Engineer: A tryptophan sits among charged side chains on the sheet of our target, an acylphosphatase from Microbacterium. The binder is a nanobody, numbered sequentially rather than by an antibody scheme.

Target sequence: MRRVRVVVEGVVQGVGFRWSTARQAERRDVVGWVRNAGADRVEAELEGGSDAVDAVVDWMRQGPTGSRVDDIAIEEIAPTGATAFELRPSV

Starting nanobody: EVQLVESGGGLVQAGESLRLSCAASGSISSLNSAGWYRQPPGKQREGVAAIISSTTIIYAESVKGRFAISKANAKNTVYLQMNSLRPEDTAVYYCKVFHGFTWYWGQGTQVTVSS

This is the structural model for those sequences.
């Protein structure tokens, strides 16, 4: 089990990014959460098998139709044992 | 809080090499995503190279094959090896590190390549 903290920056809000990320995570049995942050960021934590987490991160680098991802970063963090993927309130 | 200190810049002639270092300190246990950006004179800051994850490294097209980014996790340091330098590589080089949903920037180190 592996957990990462992810941020994408760019034109990433108002384009279905959070919903699409949740769908990608659920397809791959990745748990965690996603939220909008500020005016131009989407933040997430993803927990699952290493390959599955990498696949969701790779998808987030592209983003859904209508987005422009200008920057992406990840940070390895300790797994929490989460059991679901959730959409969190904006910050 | 994370502090970044760049070093290794200087004046070199075209075709020579430089190695930049960026040491991270403070409340940071490891480097994951880190990168180098540069601002040429009179131009906007642009991306040069980035480590996104252990398996994903990105380079600007203009530096592919000449520059190599790497990191030493034990030292919380990211490096940029710059080979076959050209006058158009002249810029202030900045490192950028991601931690705790925050981006941290160094103060920059000058690289000047004369013909």
């Amino acid at each position: 089990m592996r957990r990462v903290r992810v941020v994408v920056e760019g034109v990433v809000q108002g384009v279905g990014f959070r919903w699409s990320t949740a769908r990608q995570a659920e397809r791959r049995d990745v748990v965690g959460w996603v939220r909008n942050a500020g005016a131009d960021r989407v933040e997430a934590e993803l927990e699952g098998g290493s390959d599955a987490v990498d696949a969701v991160v790779d998808w987030m680098r592209q983003g859904p139709t209508g987005s422009r991802v200008d920057d992406i970063a990840i940070e390895e963090i300790a797994p929490t044992g989460a059991t679901a993927f959730e959409l969190r309130p904006s910050v | 809080e994370v502090q970044l200190v760049e070093s290794g810049g200087g004046l070199v002639q075209a075709g020579e090499s430089l190695r930049l270092s960026c040491a991270a300190s403070g409340s940071i246990s490891s480097l994951n995503s880190a990168g180098w950006y540069r601002q040429p004179p009179g131009k906007q800051r642009e991306g040069v190279a980035a480590i996104i994850s252990s398996t994903t490294i990105i380079y600007a097209e203009s530096v592919k094959g000449r520059f190599a980014i790497s990191k030493a996790n034990a030292k919380n340091t990211v490096y940029l090896q710059m080979n076959s330098l050209r006058p158009e590589d002249t810029a202030v080089y900045y490192c950028k590190v991601f931690h705790g949903f925050t981006w941290y920037w160094g103060q920059g180190t000058q690289v000047t390549v004369s013909s």

How do they meet?

Analyst: Every structure and binding outcome here is a prediction, not a measurement. The binder's F101 lies against that tryptophan, the target's W33, and F98 covers the target's V7 and A73 to E75. CDR1 hydrogen-bonds to the target's backbone at I74 and E76. This design is our first reference.

Engineer: What comes of the binder changes S33→T in CDR1 and T56→I in CDR2?

Analyst: The pair is computed to be about neutral, so the reference stays. T33 keeps serine's hydrogen bonds to the target's I74 backbone. I56 rests against the target's R61, which threonine only grazes, but CDR3 loses some packing.

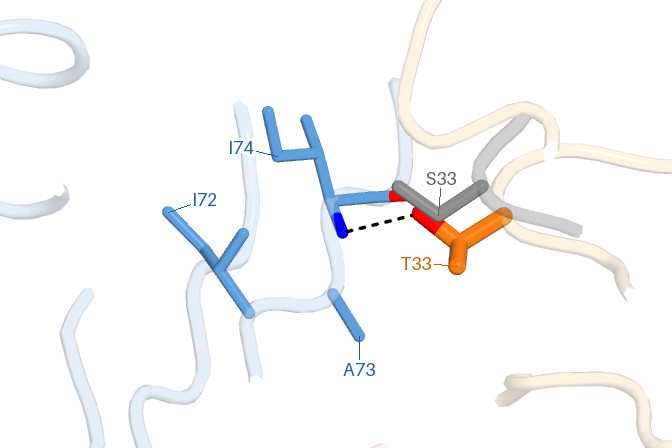
S33→T near target I72, A73 and I74, with the old side chain gray, the new orange and target residues blue. Only one of the repeated predictions is pictured each time, with dashes for its possible hydrogen bonds; the text counts only contacts that most of the models share.

Engineer: And N32→R in CDR1 with S53→V in CDR2?

Analyst: The calculation strongly disfavors them. N32 lies against the target's E75 and E76, and S53 against its I74. Larger side chains may crowd this strand, but the variant has no reliable pose to check.

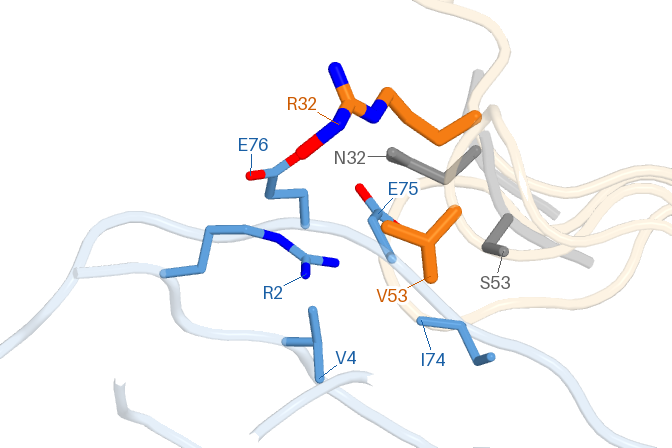
N32→R and S53→V near target I74, E75 and E76.

Engineer: How about S53→F with F98→D in CDR3?

Analyst: That is computed to be highly unfavorable, and its placement is uncertain. Aspartate plausibly suits neither the target's nonpolar V7 and A73 nor its acidic E75, though the bulky F53 could also contribute.

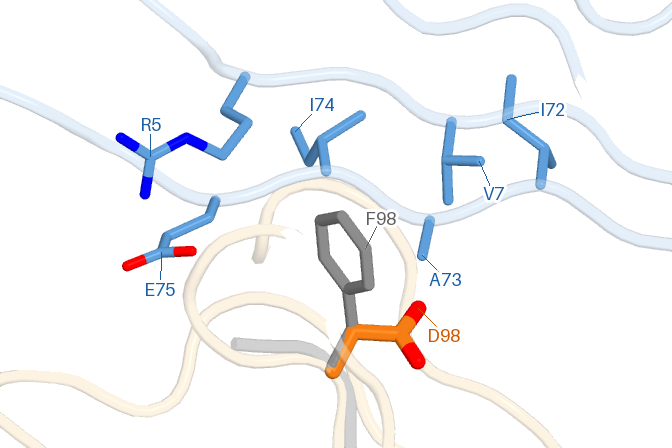
F98→D, overlaid on the reference pose, near target V7, A73 and E75.

Engineer: What about N32→G with G100→D in CDR3?

Analyst: These are strongly favored by the calculation and become the reference. D100 keeps glycine's backbone hydrogen bond to the target's E75 and adds a salt bridge to its R5. G32 gives up asparagine's bond to the target's E76. The new charge pair is a likely contributor, though neither change is tested alone.

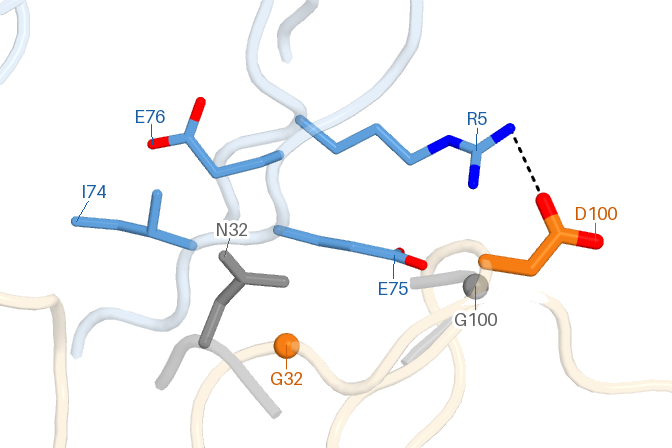
N32→G and G100→D near target R5, E75 and E76.

Engineer: Suppose we make S30→Y in CDR1, I52→Y in CDR2 and F98→Y.

Analyst: The set is computed to be very unfavorable. I52 normally nestles against the target's I72 and I74, and F98 against its V7 and A73. Tyrosine's bulk and hydroxyl may fit poorly there, but no dependable pose shows this.

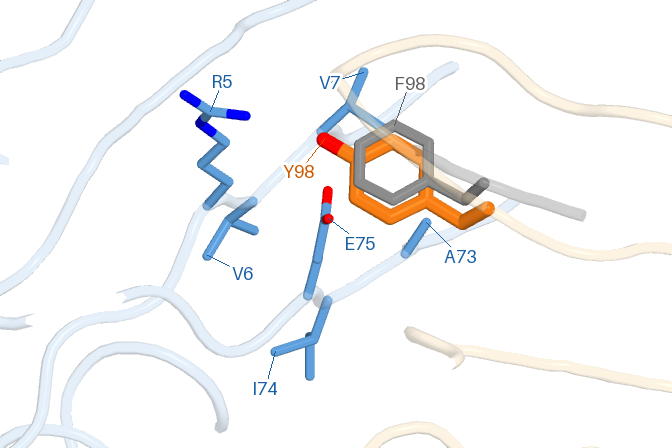
F98→Y near target V7, A73, I74 and E75.

Engineer: How do F98→W and F101→L fare in CDR3?

Analyst: They are heavily disfavored by the calculation. W98 reaches the target's R41 but leaves its I74. L101 retains only the target's R5, abandoning W33 and E43 to E45, and D100 loses its salt bridge. The loop appears to sit less snugly.

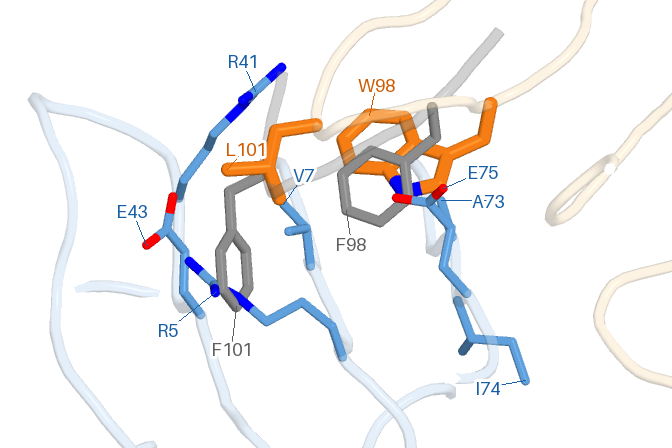
F98→W and F101→L near target R5, V7, R41 and E43.

Engineer: What happens with G32→R and D100→E?

Analyst: The computed effect is sharply unfavorable, with no trustworthy pose. Arginine may be too large where glycine skims the target's strand, or the longer glutamate may miss the target's R5.

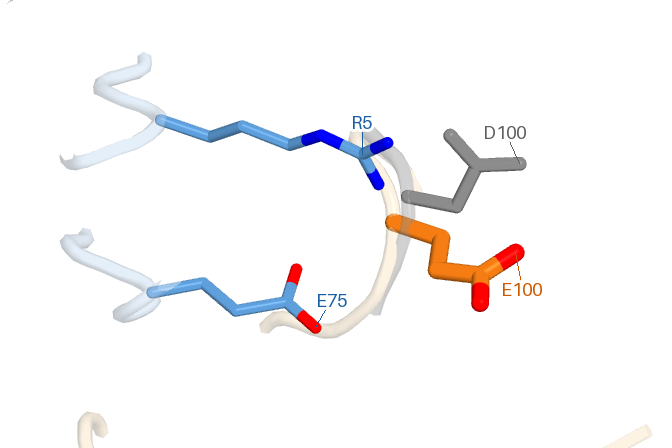
D100→E near target R5 and E75.

Engineer: And S33→T with I58→E in CDR2?

Analyst: The calculation favors this pair, and both carry forward. I58 has no stable contact, whereas E58 forms a salt bridge with the target's R61, on a helix. T33 again matches serine's contacts, so the bridge is the likelier cause.

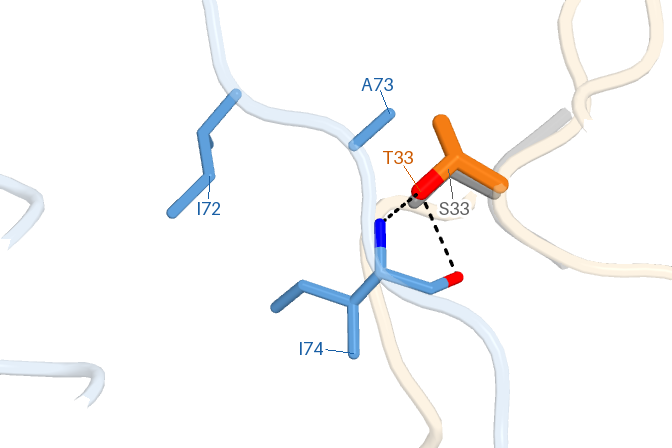
S33→T near target I72, A73 and I74.

Engineer: What does a trial of S53→K and F98→R give?

Analyst: It is computed to be very unfavorable and yields no convincing pose. Both changes put long, positive side chains near nonpolar surface, the target's I74 and V7, where shedding water is probably costly.

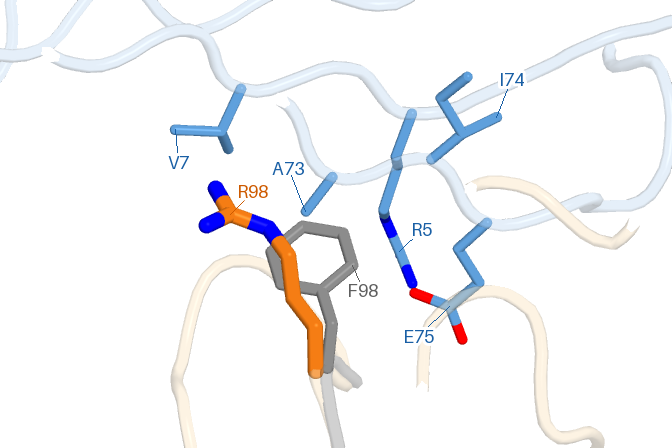
F98→R, overlaid on the reference pose, near target R5, V7 and A73.

Engineer: Take F98→W, H99→R and D100→R together.

Analyst: All told, the calculation strongly disfavors them. The pose is unresolved, but R100 would face the target's R5 with like charge, and replacing H99 risks its hydrogen bond to the target's E75.

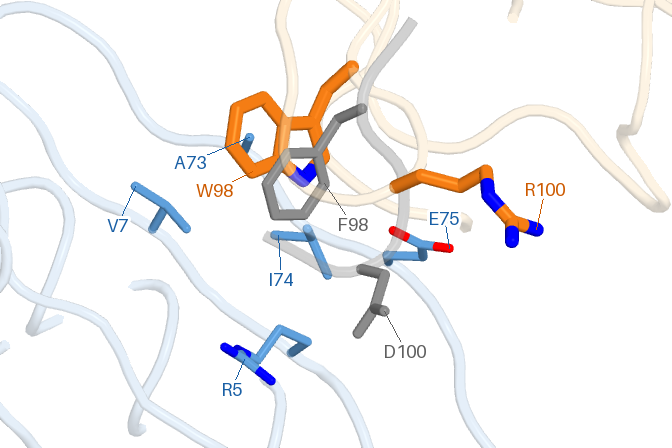
F98→W and D100→R near target R5, V7 and E75.

Engineer: What about G32→V with F98→W?

Analyst: This too is computed to be highly unfavorable, without a settled pose. Valine restricts a backbone that glycine leaves flexible, and tryptophan may outgrow phenylalanine's place over the target's V7 and A73.

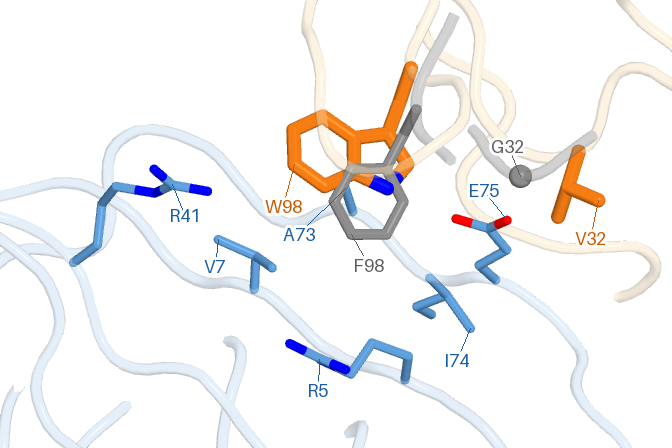
G32→V and F98→W near target V7, A73, I74 and E75.

Engineer: How about T56→I with T102→D and W103→F in CDR3?

Analyst: The trio is computed to be favorable and becomes the reference. I56 again leans on the target's R61. Position 102 makes no lasting contact either way, and F103 keeps the target's A73 while releasing V7 and R41. Since I56 also appears in the neutral trial, these contacts don't clearly explain the gain.

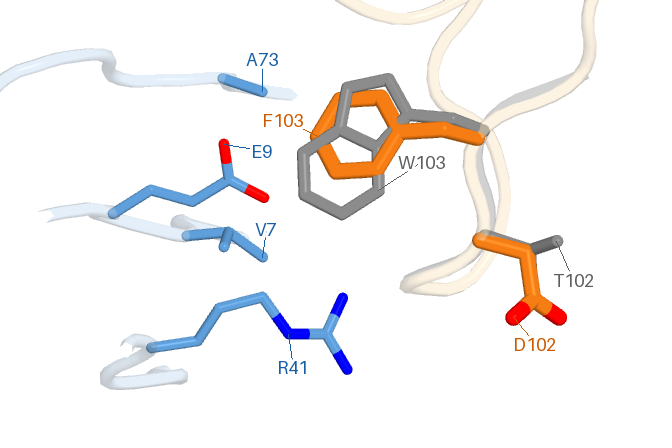
T102→D and W103→F near target V7, R41 and A73.

Engineer: And S30→G with S53→A?

Analyst: The calculation disfavors them by a wide margin. G30 loses a faint touch on the target's E75 and E76, A53 settles against its I74, and I56 slips off its R61. Such small shifts hardly account for the drop.

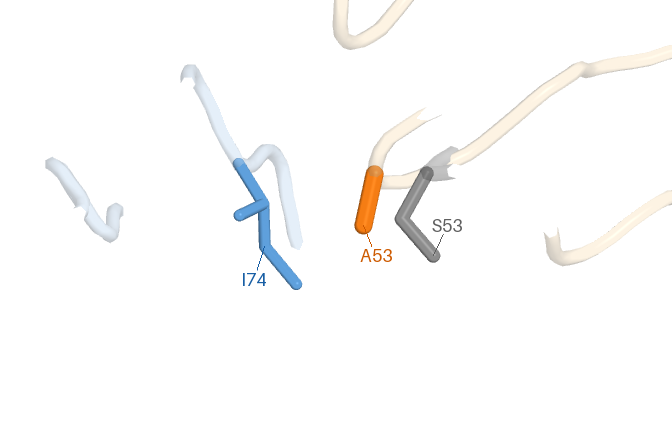
S53→A near target I74.

Engineer: What follows from D100→Y and F101→Y?

Analyst: A strongly unfavorable result is computed. Y100 still lies against the target's R5 but cannot form the salt bridge. Y101 keeps most ring contacts and adds hydrogen bonds to the target's R5 and E45, apparently without compensating.

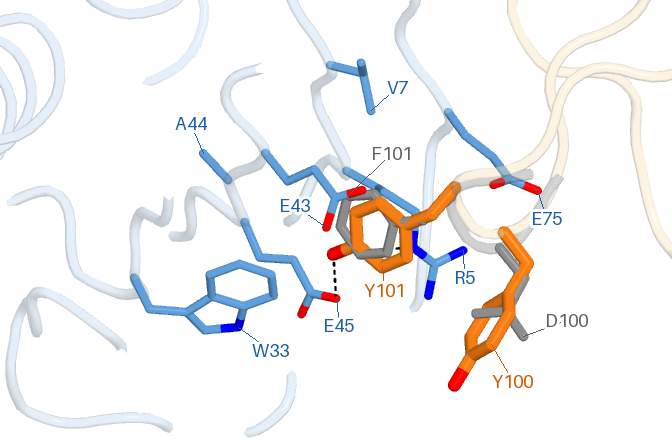
D100→Y and F101→Y near target R5, W33, E43 and E45.

Engineer: Consider I52→L with D100→E.

Analyst: That pair is disfavored by the calculation. L52 only brushes the target's I72 and I74. E100 keeps the backbone bond to the target's E75 but loses R5, although the binder's K96 pairs with the target's D71. Shape and reach seem to matter even when the chemistry is conserved.

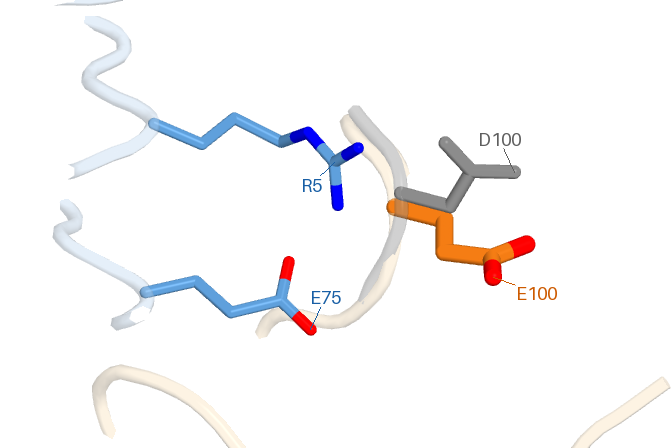
D100→E near target R5 and E75.

Engineer: And D100→E with F101→L?

Analyst: They are computed to be very unfavorable. E100 again misses the target's R5. L101 gains a backbone bond to the target's R41 but leaves its V7, W33 and E45, suggesting leucine cannot cover what a flat ring does.

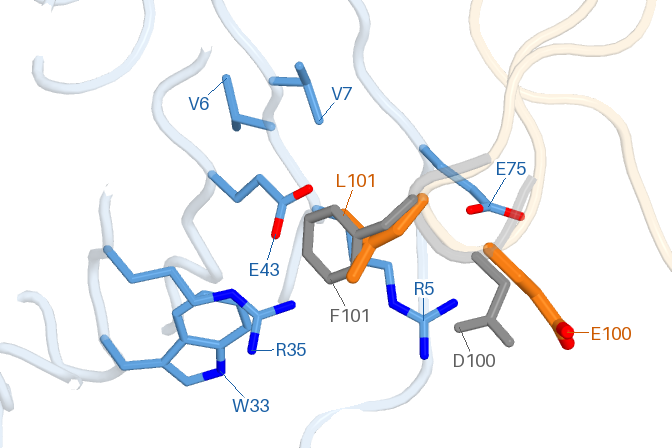
D100→E and F101→L near target R5, V7, W33 and E43.

Engineer: Which design comes out best?

Analyst: The one carrying N32→G, S33→T, T56→I, I58→E, G100→D, T102→D and W103→F. The calculation strongly favors it over the start, and its interface is confidently predicted.

Final nanobody: EVQLVESGGGLVQAGESLRLSCAASGSISSLGTAGWYRQPPGKQREGVAAIISSTIIEYAESVKGRFAISKANAKNTVYLQMNSLRPEDTAVYYCKVFHDFDFYWGQGTQVTVSS

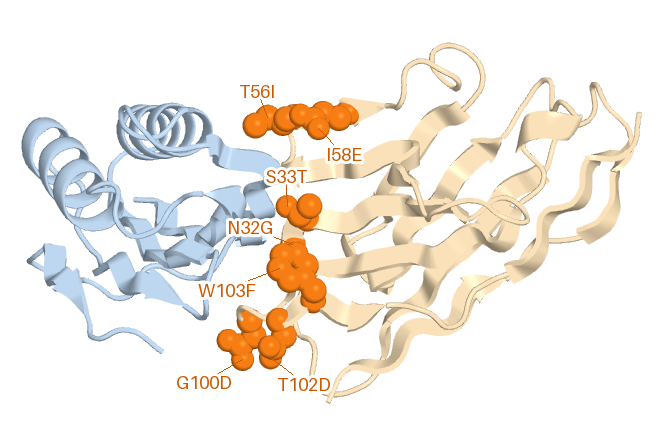
The final complex, with the target pale blue, the binder pale orange and side chains that differ from the start as orange spheres.

Engineer: So what does this target want from a binder?

Analyst: The predictions favor phenylalanine at binder position 98, over the target's V7 and A73 to E75, and at 101, over its R5 and W33. They favor acids facing the target's arginines: aspartate at 100 for R5 and glutamate at 58 for R61. Along the target's I72 to E75 strand, they favor isoleucine at binder position 52, serine or threonine at 33 for backbone bonding, and retaining H99.

Designs with larger or charged residues at 98, leucine at 101, replacements for D100 or S53, or bulk at 32 are all disfavored. Those changes always come with others, so each warning is an inference.